Mutations at a nanobody interface with a Streptomycetaceae HNH endonuclease

This site on the HNH endonuclease posed a mixed chemical problem: a binder had to cover exposed tryptophans and leucines while satisfying nearby charged side chains and backbone polar groups. All structures and binding outcomes here came from prediction, and none was measured.

Target sequence: MKRPGNVLTAVLAAHGGRCACHGACGKTHTGDDERCNATHSAKNKPLLAAPQTPHASEVQNAAAPLAELRPWCWACWRDALAAERARVSEQRSQELADMQIDLFDIGTDTAA

Starting nanobody: EVQLVESGGGLVQAGGSLRLSCVASGITVSDAFLAWYRQPPGNERDWVATIDQGLISYADSVKGRFTVSRDNAKNTLYLQMNSLEPEDTATYYCWDYDNDIWGQGTLVTVSS

Co-folded model of the target and the binder:
Amino acid sequence: MKRPGNVLTAVLAAHGGRCACHGACGKTHTGDDERCNATHSAKNKPLLAAPQTPHASEVQNAAAPLAELRPWCWACWRDALAAERARVSEQRSQELADMQIDLFDIGTDTAA
Amino acid sequence: EVQLVESGGGLVQAGGSLRLSCVASGITVSDAFLAWYRQPPGNERDWVATIDQGLISYADSVKGRFTVSRDNAKNTLYLQMNSLEPEDTATYYCWDYDNDIWGQGTLVTVSS
Repeated sequence: MKRPGNVLTAVLAAHGGRCACHGACGKTHTGDDERCNATHSAKNKPLLAAPQTPHASEVQNAAAPLAELRPWCWACWRDALAAERARVSEQRSQELADMQIDLFDIGTDTAA
Repeated sequence: EVQLVESGGGLVQAGGSLRLSCVASGITVSDAFLAWYRQPPGNERDWVATIDQGLISYADSVKGRFTVSRDNAKNTLYLQMNSLEPEDTATYYCWDYDNDIWGQGTLVTVSS
């Protein structure tokens, strides 16, 4: 069973009610320690309990142990997740391009 | 155009159950940052639950009684509500964070 409700409460108790983003979202934060100033609002816009380091994979994010979770404001989390997914996608595109170059080299060797 | 349509509300006795549906169009539920909110009569909207990529959080007041799930084939978000209390009486809304789009809401009335 997933830990509904208890996970967020535990993360807030352990780490406080302030977003833990230090710029993974791509924005410059002006708060103490160059950290986002967004705070938890249980009635309106709560923080999200999510991995300290976003994963591109939904499975990895959902499987993260409680100790890895940190409080995130929704804007920082969404932007940090998107940034990590863009990074992984760009890395995959570069790997594919390199593989196409390797295929030309292999084909030349085999044709020779 | 993004649209969210809630359904499944109605009159139920305390201790009963309801399942709310939020059918989405213009977005893909599995990729979306979605939340359930509720507005009790005469009060402001309160956060109920959030789902993003398998990361699910619940308000303390509904923890253990409400469950969020998705059916990606039907592009639908669900809120299963069990052990309903009169304090759960509200209009329930689903909300898409990325587009800031609300559904029209579905009324849940829990009688003692």

Residues were numbered sequentially along each chain, not by an antibody convention. All mutations were in the nanobody.

Round 1. The Leu55→Ser/Tyr58→Lys/Tyr97→Arg variant was predicted to be far less able to bind than the starting design and was dropped. It had no reliable pose. Binder Leu55 had packed against a patch including target Leu48 and Trp77, Tyr58 against target Pro4, and Tyr97 against target Trp74, Ala75 and Arg78. Losing so much nonpolar surface probably hurt, but no single mutation could be blamed.

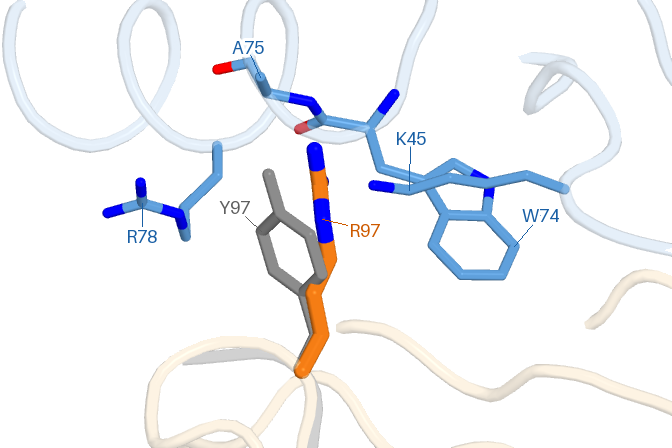
Tyr97→Arg overlaid on the earlier pose near target Trp74, Ala75 and Arg78, with the old side chain gray, the new one orange and target residues blue. In every panel, a dashed line is a polar contact in that particular model; a bond that most other predictions lack is treated as absent in the text.

Round 2. With the starting design as the baseline, Asp52→Pro raised predicted affinity and was carried forward. In CDR2, the aspartate had hydrogen-bonded to target Trp77, whereas proline packed against target Leu48 and Trp74. Binder Phe33 and Thr50 also gained tryptophan contacts. A compact, uncharged ring apparently suited this hydrophobic patch better than a carboxylate.

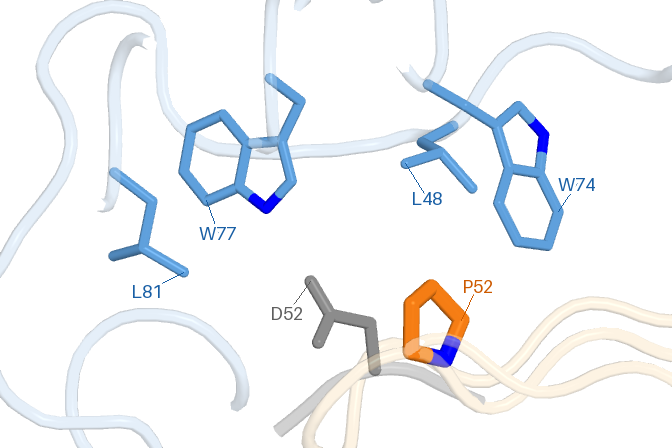
Asp52→Pro beside target Leu48, Trp74 and Trp77.

Round 3. The binder bearing Pro52→Arg was expected to stick far less well than the best design so far, and proline stayed. No dependable pose emerged. Arginine probably brought too much length, along with a positive charge, to the spot proline had filled against target Leu48 and Trp74.

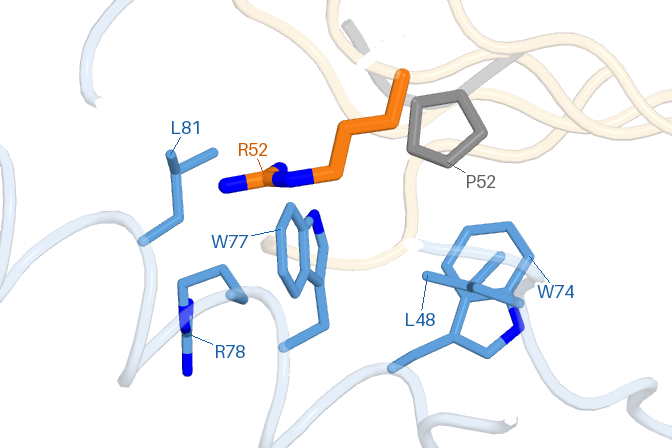
Pro52→Arg overlaid on the earlier pose near target Leu48, Trp74 and Arg78.

Round 4. The Leu34→Ile/Leu55→Ile/Tyr97→Phe variant was compared with the best design so far; its predicted binding was judged about equivalent, and it was not kept. Binder residue 34 still only grazed target Trp74, while Ile55 retained target Trp77 and exchanged Asn61 for Ala50. Phe97 preserved the tyrosine's packing without its hydrogen bond to the target Ala75 backbone, suggesting that the hydroxyl was dispensable.

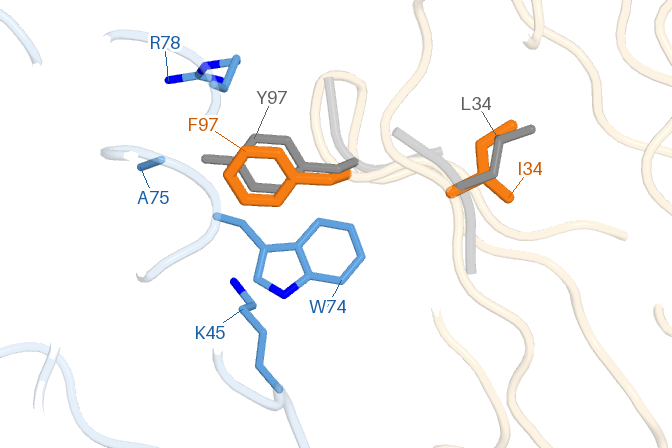
Tyr97→Phe and Leu34→Ile with target Trp74, Ala75 and Arg78.

Round 5. Pro52→Asp/Tyr97→Met/Asp98→Asn was predicted to leave the binder much less able to bind and was discarded. The complex could not be modelled with confidence. The mutations undid the favorable proline, removed the aromatic ring at binder position 97 and neutralized the aspartate that had paired with target Arg78; their separate costs were unknown.

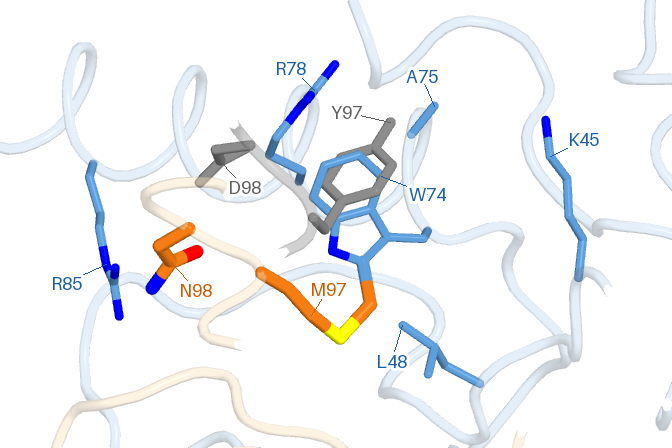
Tyr97→Met and Asp98→Asn with target Trp74, Ala75 and Arg78.

Round 6. Tyr97→His kept computed affinity near that of the best design so far, so tyrosine remained. This CDR3 histidine still packed against target Trp74 and Ala75. It lost the Arg78 contact and the Ala75 backbone bond but hydrogen-bonded to target Lys45. A smaller, polar ring seemed an adequate substitute.

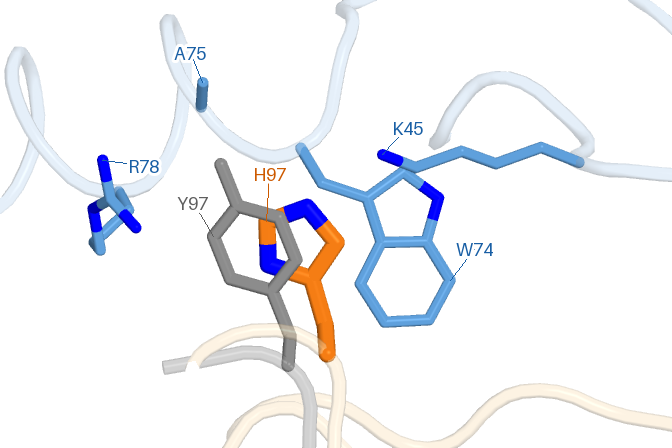
Tyr97→His among target Lys45, Trp74, Ala75 and Arg78.

Round 7. The binder bearing Thr50→Tyr/Gln53→Tyr/Asp98→Gln was predicted to stick less well than the best design so far and was set aside. Tyr50 reached beyond target Trp74 to Pro46, Leu48 and the Leu47 backbone, but binder Pro52 lost contact with Trp74. Tyr53 replaced a hydrogen bond to target Arg85 with packing, and Gln98 gave up the salt bridge to target Arg78. The added aromatic contacts apparently did not repay these losses.

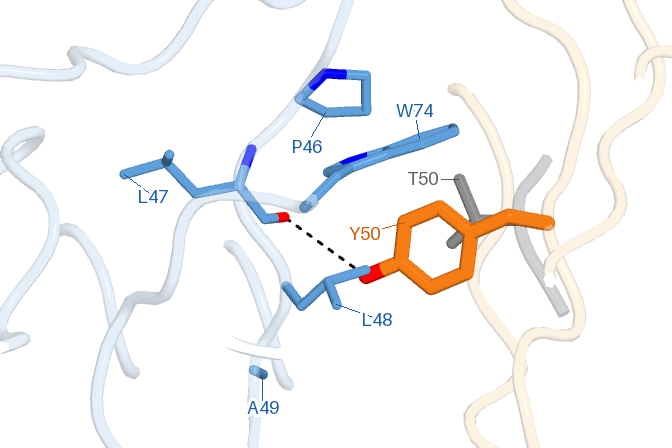
Thr50→Tyr beside target Pro46, Leu47, Leu48 and Trp74.

Round 8. Tyr97→Gly was judged worse in predicted binding than the best design so far and was rejected. Glycine made no lasting contact where tyrosine had covered target Trp74, Ala75 and Arg78, and binder Trp47 lost its backbone bond to target Lys43. Given the tolerance of phenylalanine and histidine, the missing ring was the likely cause.

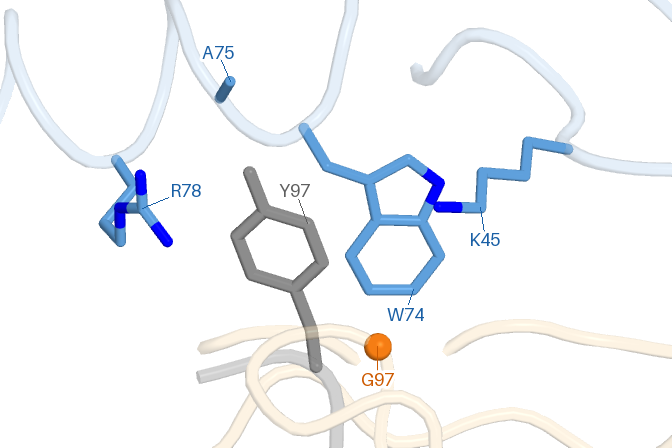
Tyr97→Gly near target Trp74, Ala75 and Arg78.

Round 9. The Ser30→Ile/Leu34→Phe/Ser57→Asn variant was predicted to be better able to bind and became the best design so far. Neither new CDR1 residue touched the target consistently. Where binder Ser57 had rested on target Leu8, asparagine packed along target Leu48 and Ala49 and hydrogen-bonded to the Ala49 backbone, a natural partner for an amide. Binder Pro52 traded packing on target Trp74 for a backbone bond to Trp77, and Leu55 left target Asn61 and Trp77. Asn57 was a plausible contributor, although it was not isolated.

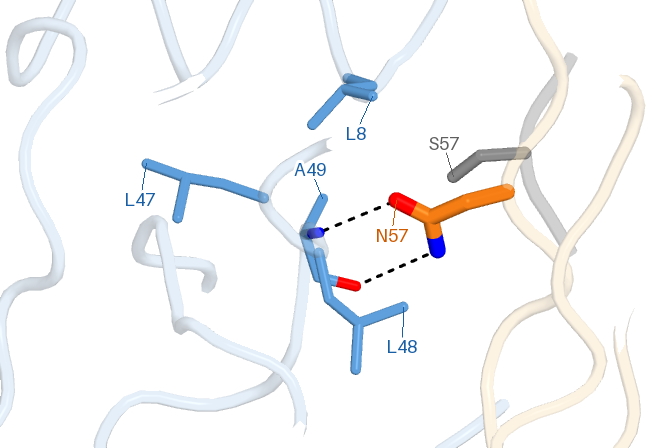
Ser57→Asn beside target Leu8, Leu48 and Ala49.

Round 10. Leu55→Val held modelled affinity at about the new baseline and was not adopted. Leucine had by then been packing against target Val7; valine instead met target Ala62 and Leu69, while the binder Gln53 backbone gained a hydrogen bond to target Asn61. One hydrophobic contact seemed to stand in for another.

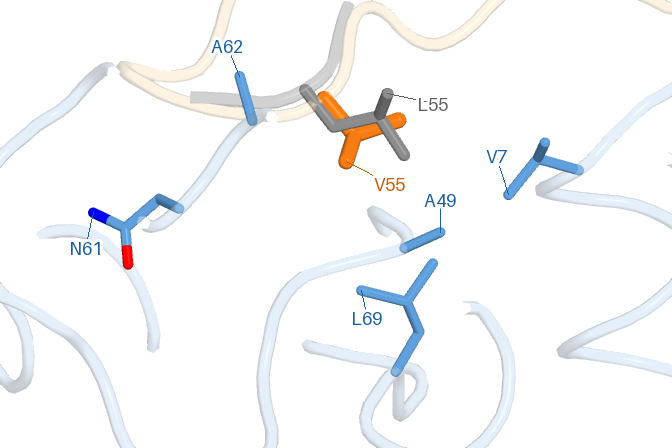
Leu55→Val among target Val7, Ala62 and Leu69.

Round 11. The binder bearing Asn57→Ile was expected to stick far less well than the best design so far, so asparagine was retained. No credible pose was found. Isoleucine's side chain could not hydrogen-bond to the target Ala49 backbone, and its branched bulk may have fitted poorly where the polar serine and asparagine had both been accommodated.

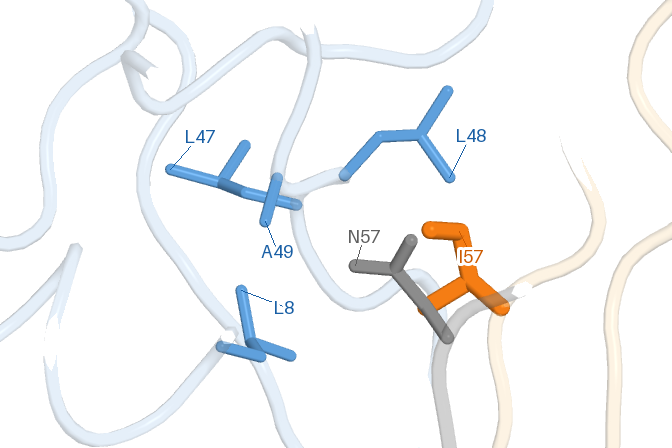
Asn57→Ile near target Leu47, Leu48 and Ala49.

Round 12. Leu55→Ala was judged far worse in computed binding than the best design so far and was dropped. Alanine touched target Ala50 instead of Val7. Binder Trp47 also lost target Trp74, and Asn57 exchanged target Leu48 for Leu8. A methyl group was probably too small to seat the loop as leucine, isoleucine or valine had.

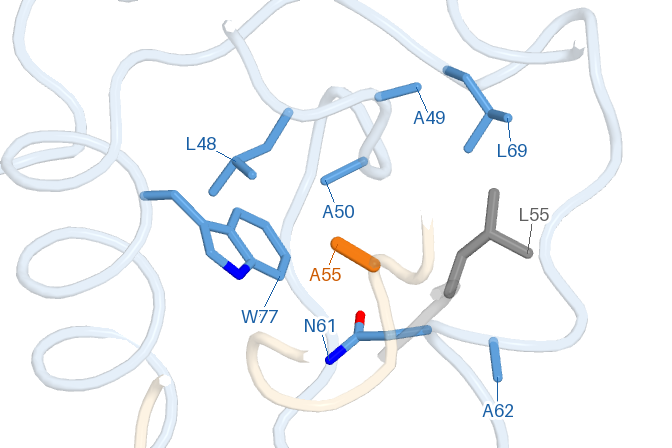
Leu55→Ala near target Ala50, Ala62 and Leu69.

Round 13. Asn57→Arg/Tyr58→Arg/Tyr97→Phe was predicted to leave the binder far less able to bind and was discarded. Its placement on the target was uncertain. Binder Asn57 had bonded to the target Ala49 backbone, and Tyr58 through its own backbone to target Asn6. Because Phe97 had been tolerated earlier, the adjacent arginines were the likelier cause.

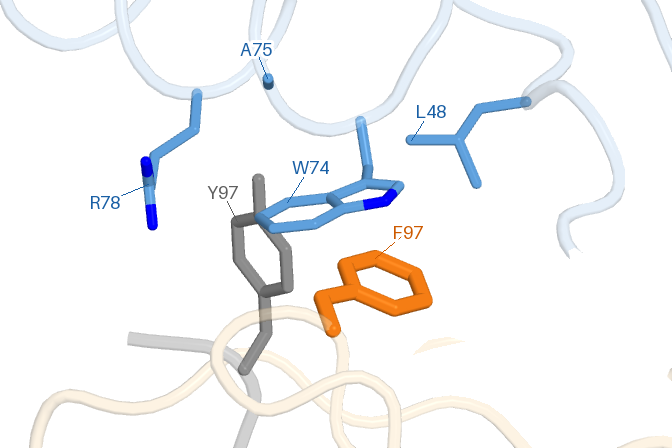
Tyr97→Phe with target Trp74, Ala75 and Arg78.

Round 14. Against the best design so far, Gly54→Tyr/Asn57→Lys/Ala59→Asn sharply lowered predicted affinity and was not kept. Again no trustworthy pose resulted. Binder Gly54 had lightly touched target Glu58, Asn61 and Ala62, and Ala59 had skimmed target Asn6. Crowding by tyrosine or loss of the Asn57 amide could each have contributed.

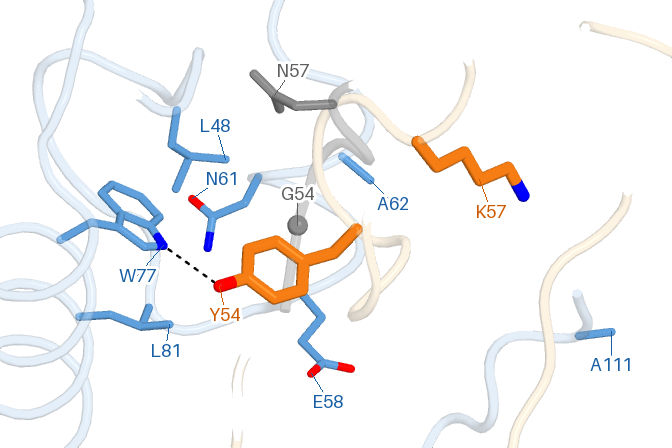
Gly54→Tyr and Asn57→Lys with target Leu48, Glu58, Asn61 and Ala62.

Round 15. The binder bearing Phe33→Ile/Phe34→Leu/Leu55→Val was predicted to stick better than the best design so far and replaced it. Phe33 had packed against target Leu48, Trp74 and Trp77; isoleucine kept Trp74 and reached Arg78. The restored Leu34 made no stable contact, and Val55 again met target Ala62 and Leu69. Since Val55 alone had been neutral, the gain probably involved the CDR1 mutations, though the contacts did not clearly explain it.

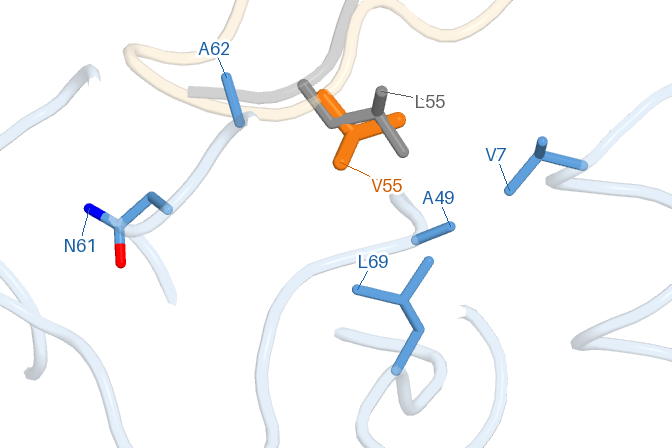
Leu55→Val with target Val7, Asn61, Ala62 and Leu69.

Round 16. Gly54→His was judged far worse in predicted binding than the best design so far, and glycine stayed. Histidine packed against target Glu58, but binder Gln53 lost target Glu58 and Asn61, and Val55 lost target Ala62. A bulky side chain here probably displaced its neighbors, consistent with the tyrosine variant in round 14.

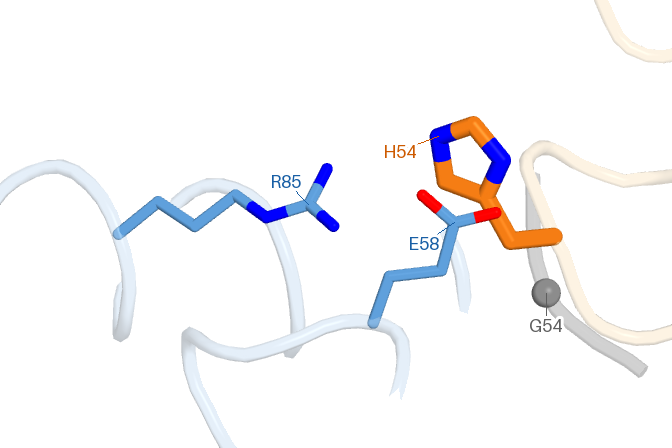
Gly54→His with target Glu58 and Arg85, the old binder overlaid on the new pose.

The best design overall came from round 15 and carried Ser30→Ile/Phe33→Ile/Asp52→Pro/Leu55→Val/Ser57→Asn. Its interface was modelled confidently, and its predicted binding far exceeded that of the starting nanobody.

Final sequence: EVQLVESGGGLVQAGGSLRLSCVASGITVIDAILAWYRQPPGNERDWVATIPQGVINYADSVKGRFTVSRDNAKNTLYLQMNSLEPEDTATYYCWDYDNDIWGQGTLVTVSS

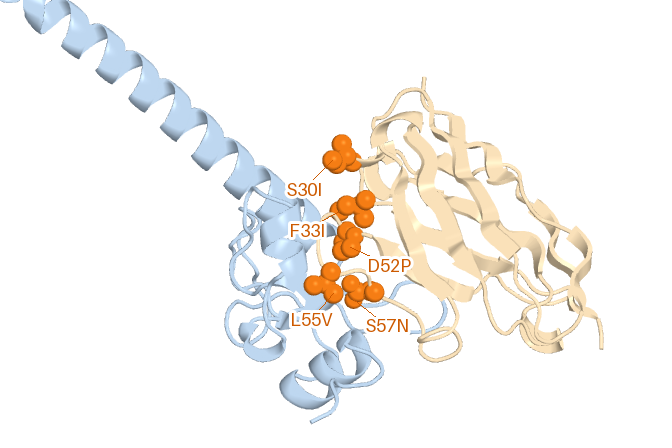
The final complex, with the target pale blue, the binder pale orange and side chains differing from the start as orange spheres.

For this target, the predictions favored covering Trp74 with binder Ile33, Thr50, Trp95 and a ring at position 97. In CDR2 they favored proline at 52, glycine at 54, a branched hydrophobic residue at 55 and asparagine at 57, facing the target Ala49 backbone. Binder Gln53 and Asp98 supplied polar partners for target Arg85 and Arg78, although neither was tested alone. Framework contacts, also untested, included binder Trp47 on target Leu8 and Pro46, and salt bridges from binder Asp46 and Arg70 to target Lys43 and Glu58. The predictions disfavored arginine at 52, bulk at 54, isoleucine at 57 and trimming 55 to alanine or 97 to glycine; every variant that added a basic residue to CDR2 fared poorly.